An aspartate, with two glycines on one side and a proline on the other, offered a negative charge from a loop of our target, a putative bacterial pterin-4-alpha-carbinolamine dehydratase. The binder was an antibody Fv, numbered here sequentially along each chain. Every structure and outcome was a computed prediction of the interface, and none was tested by experiment.

The target: MKNVKDLKSGVCIPCEQGGDPMNASQISNYTSQVPQWEVIDKENVAKLMRKFKFKNFIEAISFADKVGALAEKNGHHPKLIVEWGKVTVFWWTHAVGGLHRNDFIMAAKTDDLSIY

The starting antibody: VH: DVQLQESGPSLVKPSQTLSLTCSVTGDSITRGYWSWIRKFPGNRLEYMGYVPLREPNYYNPSLKSRISITRDTSKNQYYLDLNSVTTEDTATYYCANGFLYYWGQGTLVTVSA VL: DIVLTQSPATLSVTPGNSVSLSCRASQSIRNFLHWYQQKSHESPRLLIKFARNLQSGIPSRFSGSGSGTDFTLSINSVETEDFGMYFCQQLYSEPPTFGGGTKLEIK

This is the structural model for those sequences.
Amino acid sequence: MKNVKDLKSGVCIPCEQGGDPMNASQISNYTSQVPQWEVIDKENVAKLMRKFKFKNFIEAISFADKVGALAEKNGHHPKLIVEWGKVTVFWWTHAVGGLHRNDFIMAAKTDDLSIY
Amino acid sequence: DVQLQESGPSLVKPSQTLSLTCSVTGDSITRGYWSWIRKFPGNRLEYMGYVPLREPNYYNPSLKSRISITRDTSKNQYYLDLNSVTTEDTATYYCANGFLYYWGQGTLVTVSA
Amino acid sequence: DIVLTQSPATLSVTPGNSVSLSCRASQSIRNFLHWYQQKSHESPRLLIKFARNLQSGIPSRFSGSGSGTDFTLSINSVETEDFGMYFCQQLYSEPPTFGGGTKLEIK
């Protein structure tokens, strides 16, 4: 298998309704580049999820704003849950009813926003 | 609700082709990918392969050139052909969706002279 | 191929008691594991997706845990309808493979 290009520099592409979602093998290969993200499945829709921790609510809100700006720039939008000291980010592609390459690109870009 | 139902002969002679149909209701076979699995006597399960809409089919290397999976989107059905069967192909055959969330009831196929 | 080893092969339990079933993978499969129940003369029924995600319509007494190589299916307060075969299945790499099963039977 050829080495996948750096996901964080990738470009999201429009996705046609009813295309093939990724199979499990494709998903497992891409998750190696975003190892802190977990694959979950709700109502038969596979999604990427990561929880980001912060020391207070203000920092959590600030991070969520950065993810929002990232989402608008790339034309692909997440679900966010913001709580005191925590932001949970979900990526998936409605058009295919599951995971698409775009979701991994956005997960990688989201990781770059995180603070140490 | 997605439902799958296998149909086809219950008895096939050695060296012939085993052919089965999976009829799908509650979802379109143009979405996702669609699988065949078999269960041997003694409860061993083997994944056989899948058919997607646009990408190439996947076939388990253990079945190689003997297996073919095809579909007819107008009938919302997909098919299994297994060539050159032997008594070792006696199993219960299941169809299922791509992540194996929904399975058919299964159909026992006996390969016997 | 990734080998899944289930233990024990048979587990006898009195209804009302709780049990745990083990599935061990020959290499890391992260959380790419499903659990199924199969009763005699029935098709497999999905219980747990991706190690921990309970399938819709499955009673909450079923739960899954684990990651990497070691996985557990837990059934709290076993009911009479729970007896049957249980299989784990990996979808980390092709071909997907299945464990040999654990038979849950009445003591």

That aspartate was D20. Beyond its loop lay a helix including A24 to T31 and a strand including E38 to D41. The starting antibody had no reliable placement on the target, and each candidate was compared with the working design, the best one so far.

We began with light-chain R52H, in CDR-L2, which ranked better and became the working design. The antibody now settled into a pose, with the histidine just grazing the target's E38. So faint a contact did not explain the gain.

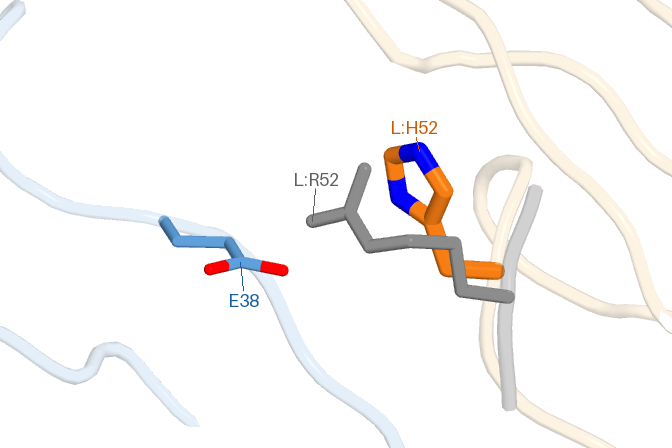
Light-chain R52H beside the target's E38, with the old side chain gray, the new one orange and target residues blue. Only one of the repeated predictions is pictured each time, with dashes for its possible hydrogen bonds; the text goes by what most predictions agree on, which may be fewer bonds.

With light-chain N53Q, next door, computed binding went up, and the mutation was kept. Asparagine had only brushed the target's strand. Glutamine hydrogen-bonded to the backbone of V39 and D41 and rested against I40. Its extra methylene probably brought the amide within reach of the strand's edge.

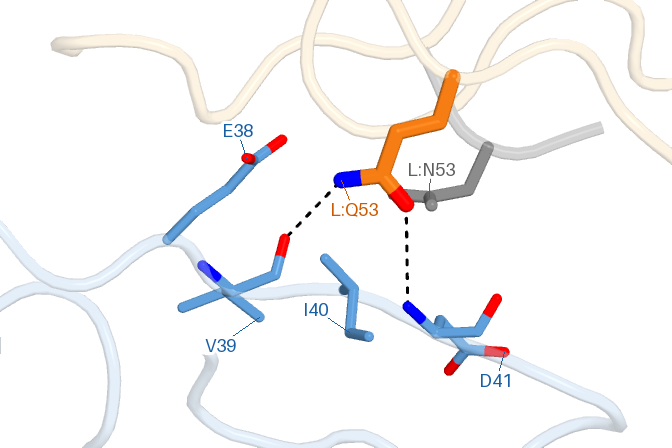
Light-chain N53Q with target residues E38 to D41.

Light-chain F32Y, in CDR-L1, ranked far worse. Phenylalanine had lain against I27 and S28 of the target's helix, and tyrosine did too, adding packing and a hydrogen bond at T31. Elsewhere, heavy-chain R54 and F99 lost their packing against the target's E16 and N23. Accommodating the hydroxyl may have shifted the antibody.

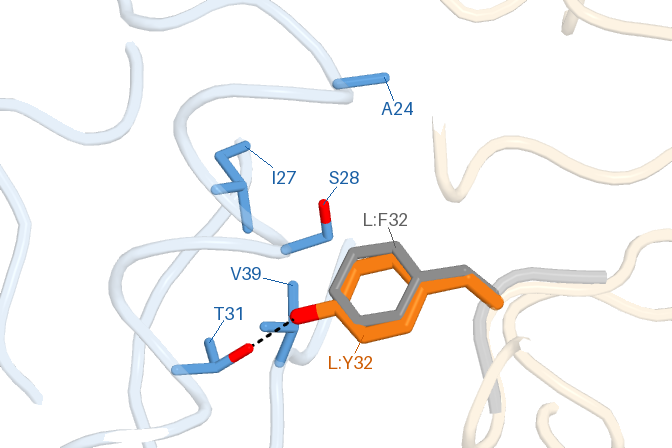
Light-chain F32Y with target residues I27, S28 and T31.

Heavy-chain P52G, in CDR-H2, sent computed binding down. Neither residue did more than skim the target's D20, but heavy-chain Y33 lost its packing and backbone hydrogen bond at the target's P21. Glycine's flexibility may have loosened the surrounding antibody loops.

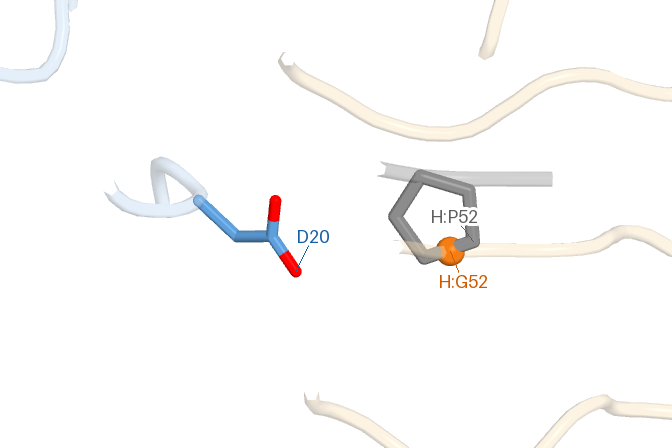
Heavy-chain P52G near the target's D20.

The candidate with light-chain F50S, in CDR-L2, ranked far worse. The ring had covered the target's V39, and with serine there was no longer a dependable pose. A small polar side chain presumably could not replace that broad hydrophobic surface.

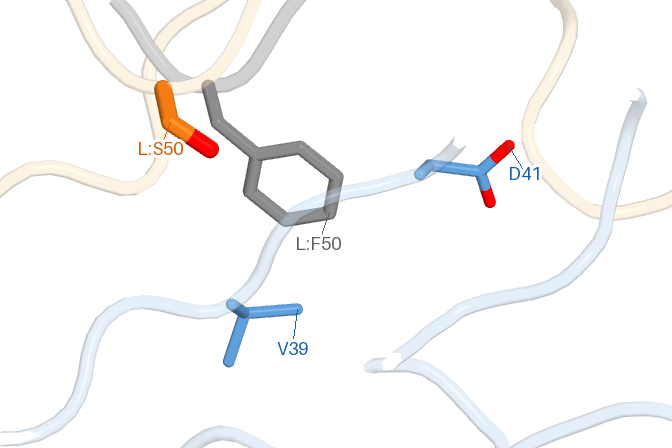
Light-chain F50S with target residues V39 and D41.

Heavy-chain R54K and E55D, made together in CDR-H2, left the ranking about level, and the working design stood. Lysine preserved arginine's salt bridge to the target's E16, though not its packing there. Aspartate, like glutamate, sat close to the like-charged D20, and both positions kept their backbone hydrogen bonds to it. Conserving the charges seemed to conserve most of the arrangement.

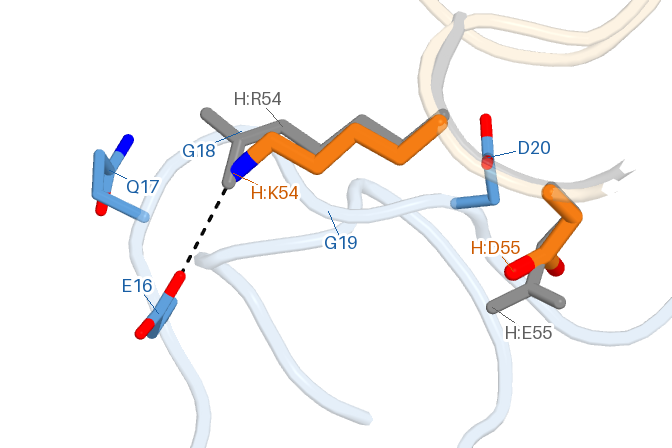
Heavy-chain R54K and E55D with target residues E16 to D20.

Heavy-chain L53Y, in the same loop, also made little difference and was not kept. Leucine and tyrosine each hydrogen-bonded to the target's D20 through their own backbone, which may be why exchanging these side chains hardly mattered.

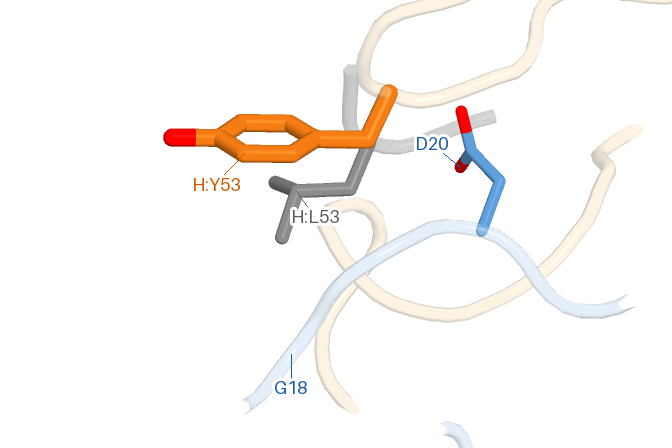
Heavy-chain L53Y with target residues G18 and D20.

Computed binding went down with light-chain Y92L, in CDR-L3. Leucine retained both the backbone hydrogen bond to the target's S28 and the packing against it, while heavy-chain R54 lost its packing on E16. The local contacts gave no clear reason for the drop.

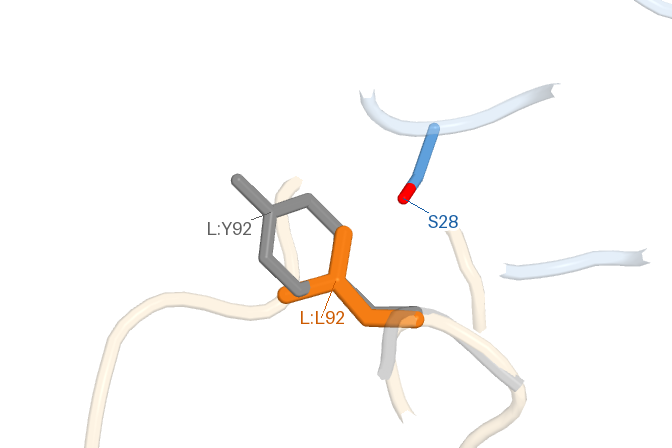
Light-chain Y92L beside the target's S28.

A candidate pairing heavy-chain L53K with light-chain F32L ranked far worse. The leucine had bonded through its backbone to the target's D20, and the phenylalanine had packed against I27 and S28. Now the antibody could not be placed with confidence. Neither mutation was tried alone, so the blame could not be divided.

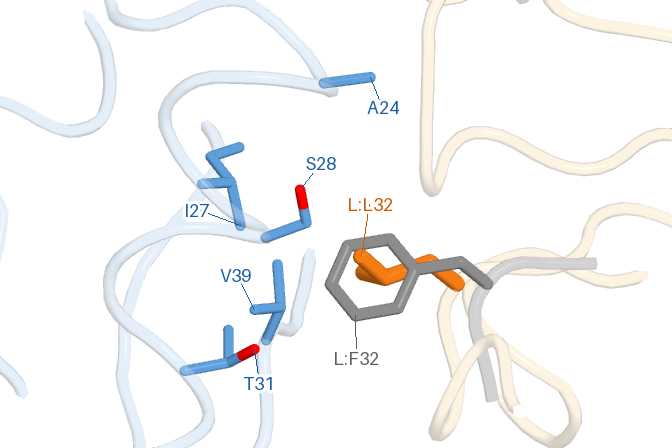
Light-chain F32L with target residues I27, S28 and T31.

Under light-chain F50L, computed binding fell steeply. Leucine still leaned on the target's V39, as phenylalanine had, while heavy-chain N97 lost a hydrogen bond to N44. That bond had also vanished in the neutral candidates, making it a poor explanation. Taken with the serine result, this suggested a need for the ring's size or flatness.

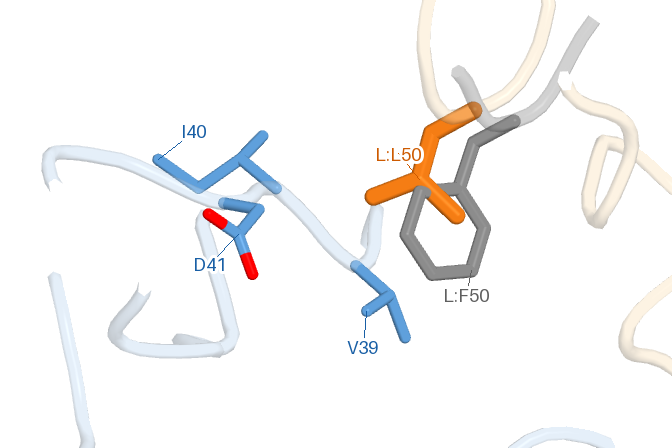
Light-chain F50L with target residues V39, I40 and D41.

Heavy-chain Y33I, in CDR-H1, ranked worse. Tyrosine had stretched across the target's D20, P21 and N23 and hydrogen-bonded to the P21 backbone. Isoleucine merely brushed N23, and heavy-chain F99 lost its packing there. Shorter and without a hydroxyl, isoleucine seemed ill suited to this polar loop.

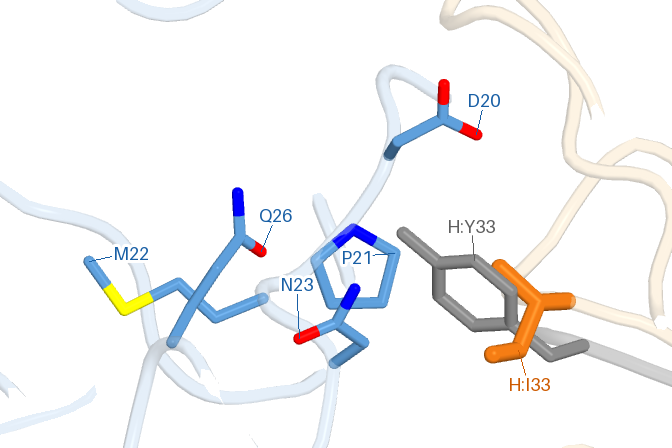
Heavy-chain Y33I with target residues D20, P21 and N23.

Light-chain F32M lowered computed binding. Methionine held on to the target's I27 but gave up phenylalanine's contact with S28. Considering tyrosine as well, this spot on the helix appeared to prefer a plain ring to either a flexible chain or a ring bearing a hydroxyl.

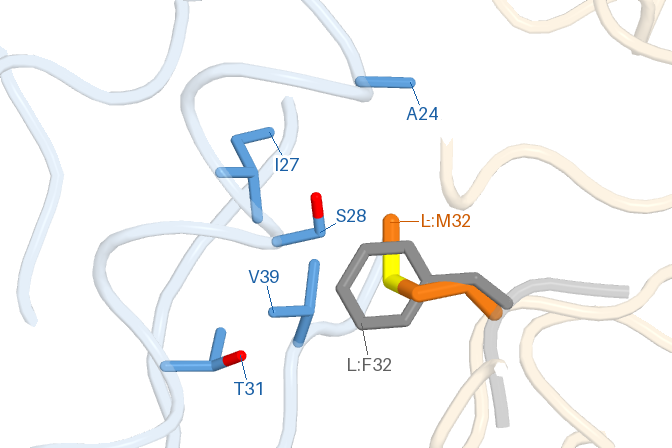
Light-chain F32M with target residues I27 and S28.

Light-chain P96Y, in CDR-L3, ranked better and joined the working design. Proline had made no lasting contact, whereas tyrosine lightly touched the target's N23, A24 and S25. It may have filled space at the start of the helix, although such light contacts, alongside packing lost by heavy-chain Y33 and R54, left the cause uncertain.

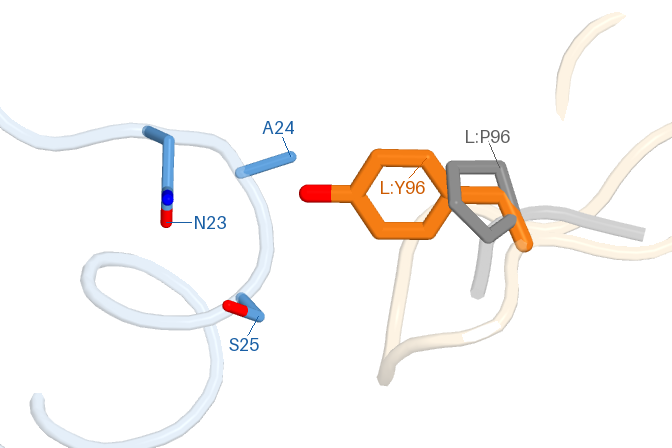
Light-chain P96Y with target residues N23, A24 and S25.

Computed binding went down on reversing an earlier mutation with light-chain Q53N. Glutamine's hydrogen bonds to the target's V39 and D41 backbone disappeared, leaving asparagine just skimming I40 and D41. New bonds from light-chain R30 and N31 to the target's backbone evidently did not compensate. The same preference in both directions supported the idea that reach mattered here.

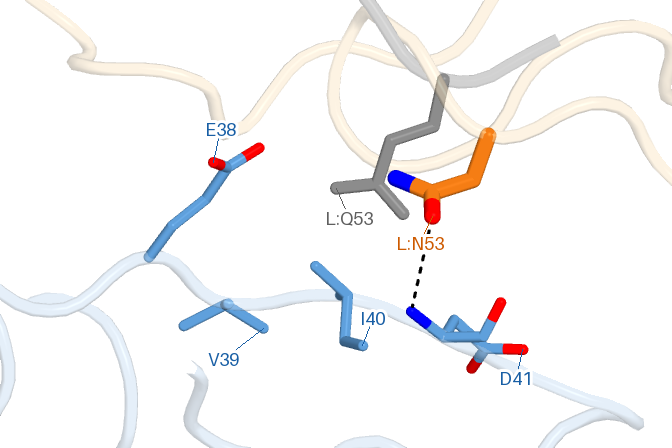
Light-chain Q53N with target residues E38 to D41.

Heavy-chain P52S and light-chain N31K together ranked better, and both were kept. In CDR-L1, lysine turned asparagine's glancing contact with the target's E38 into a salt bridge, while the serine lost proline's faint touch on D20. The heavy chain also rearranged its contacts: R31 met the target's G18, G32 bonded to D20 as L53 let go, and Y33 moved its hydrogen bond from P21 to Q26. The salt bridge was a plausible contributor, but neither mutation was isolated.

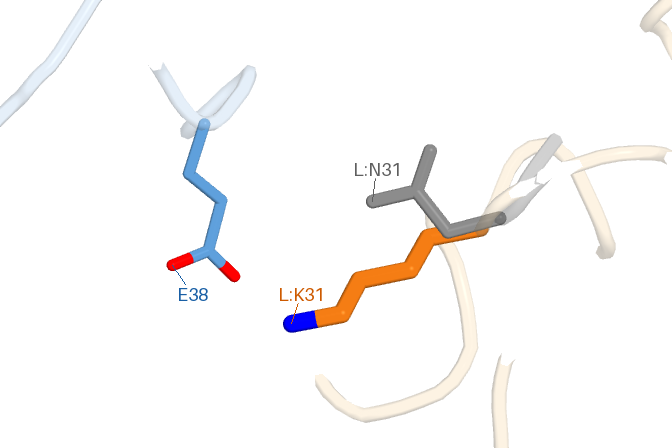
Light-chain N31K beside the target's E38.

That candidate was the best overall. It carried heavy-chain P52S and light-chain N31K, R52H, N53Q and P96Y, ranked far better than the start, and had a confidently predicted interface.

Its sequence: VH: DVQLQESGPSLVKPSQTLSLTCSVTGDSITRGYWSWIRKFPGNRLEYMGYVSLREPNYYNPSLKSRISITRDTSKNQYYLDLNSVTTEDTATYYCANGFLYYWGQGTLVTVSA VL: DIVLTQSPATLSVTPGNSVSLSCRASQSIRKFLHWYQQKSHESPRLLIKFAHQLQSGIPSRFSGSGSGTDFTLSINSVETEDFGMYFCQQLYSEPYTFGGGTKLEIK

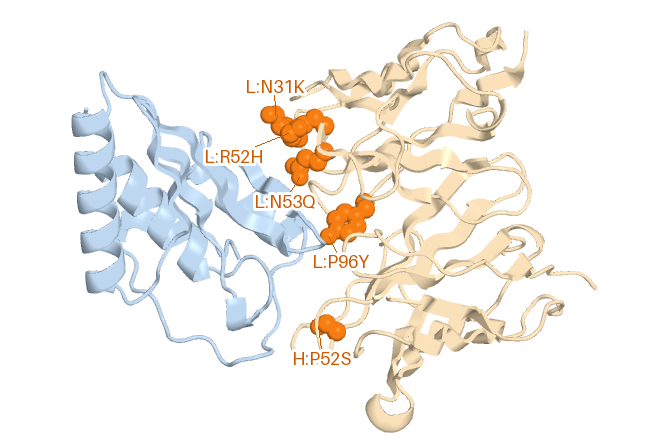
The whole final complex, with the target pale blue, the antibody pale orange and side chains differing from the start as orange spheres.

So what did this target want? Along its strand, the predictions favored phenylalanine at light-chain 50 over V39, and glutamine at light-chain 53, long enough to bond to the backbone. Polar and positive partners met the strand's acids: light-chain K31 and H52 at E38, and light-chain K49 and heavy-chain Y101 at D41. Just beyond, heavy-chain Y102 bonded to N44.

On the helix, the predictions favored aromatic rings: phenylalanine at light-chain 32 against I27 and S28, and tyrosines at light-chain 92 and 96 against S28 and S25. Heavy-chain F99 covered N23, A24 and I27, though it was never varied. Tyrosine was preferred at heavy-chain 33, finally lying by N23 and Q26. The target's D20, where we began, took a backbone hydrogen bond from heavy-chain G32 and a salt bridge from heavy-chain R54, in a loop that had tolerated some substitutions.

The predictions argued against replacing the tested rings with non-aromatic side chains, shortening light-chain Q53, putting glycine at heavy-chain 52, or adding a hydroxyl to light-chain F32, even though it offered a new hydrogen bond.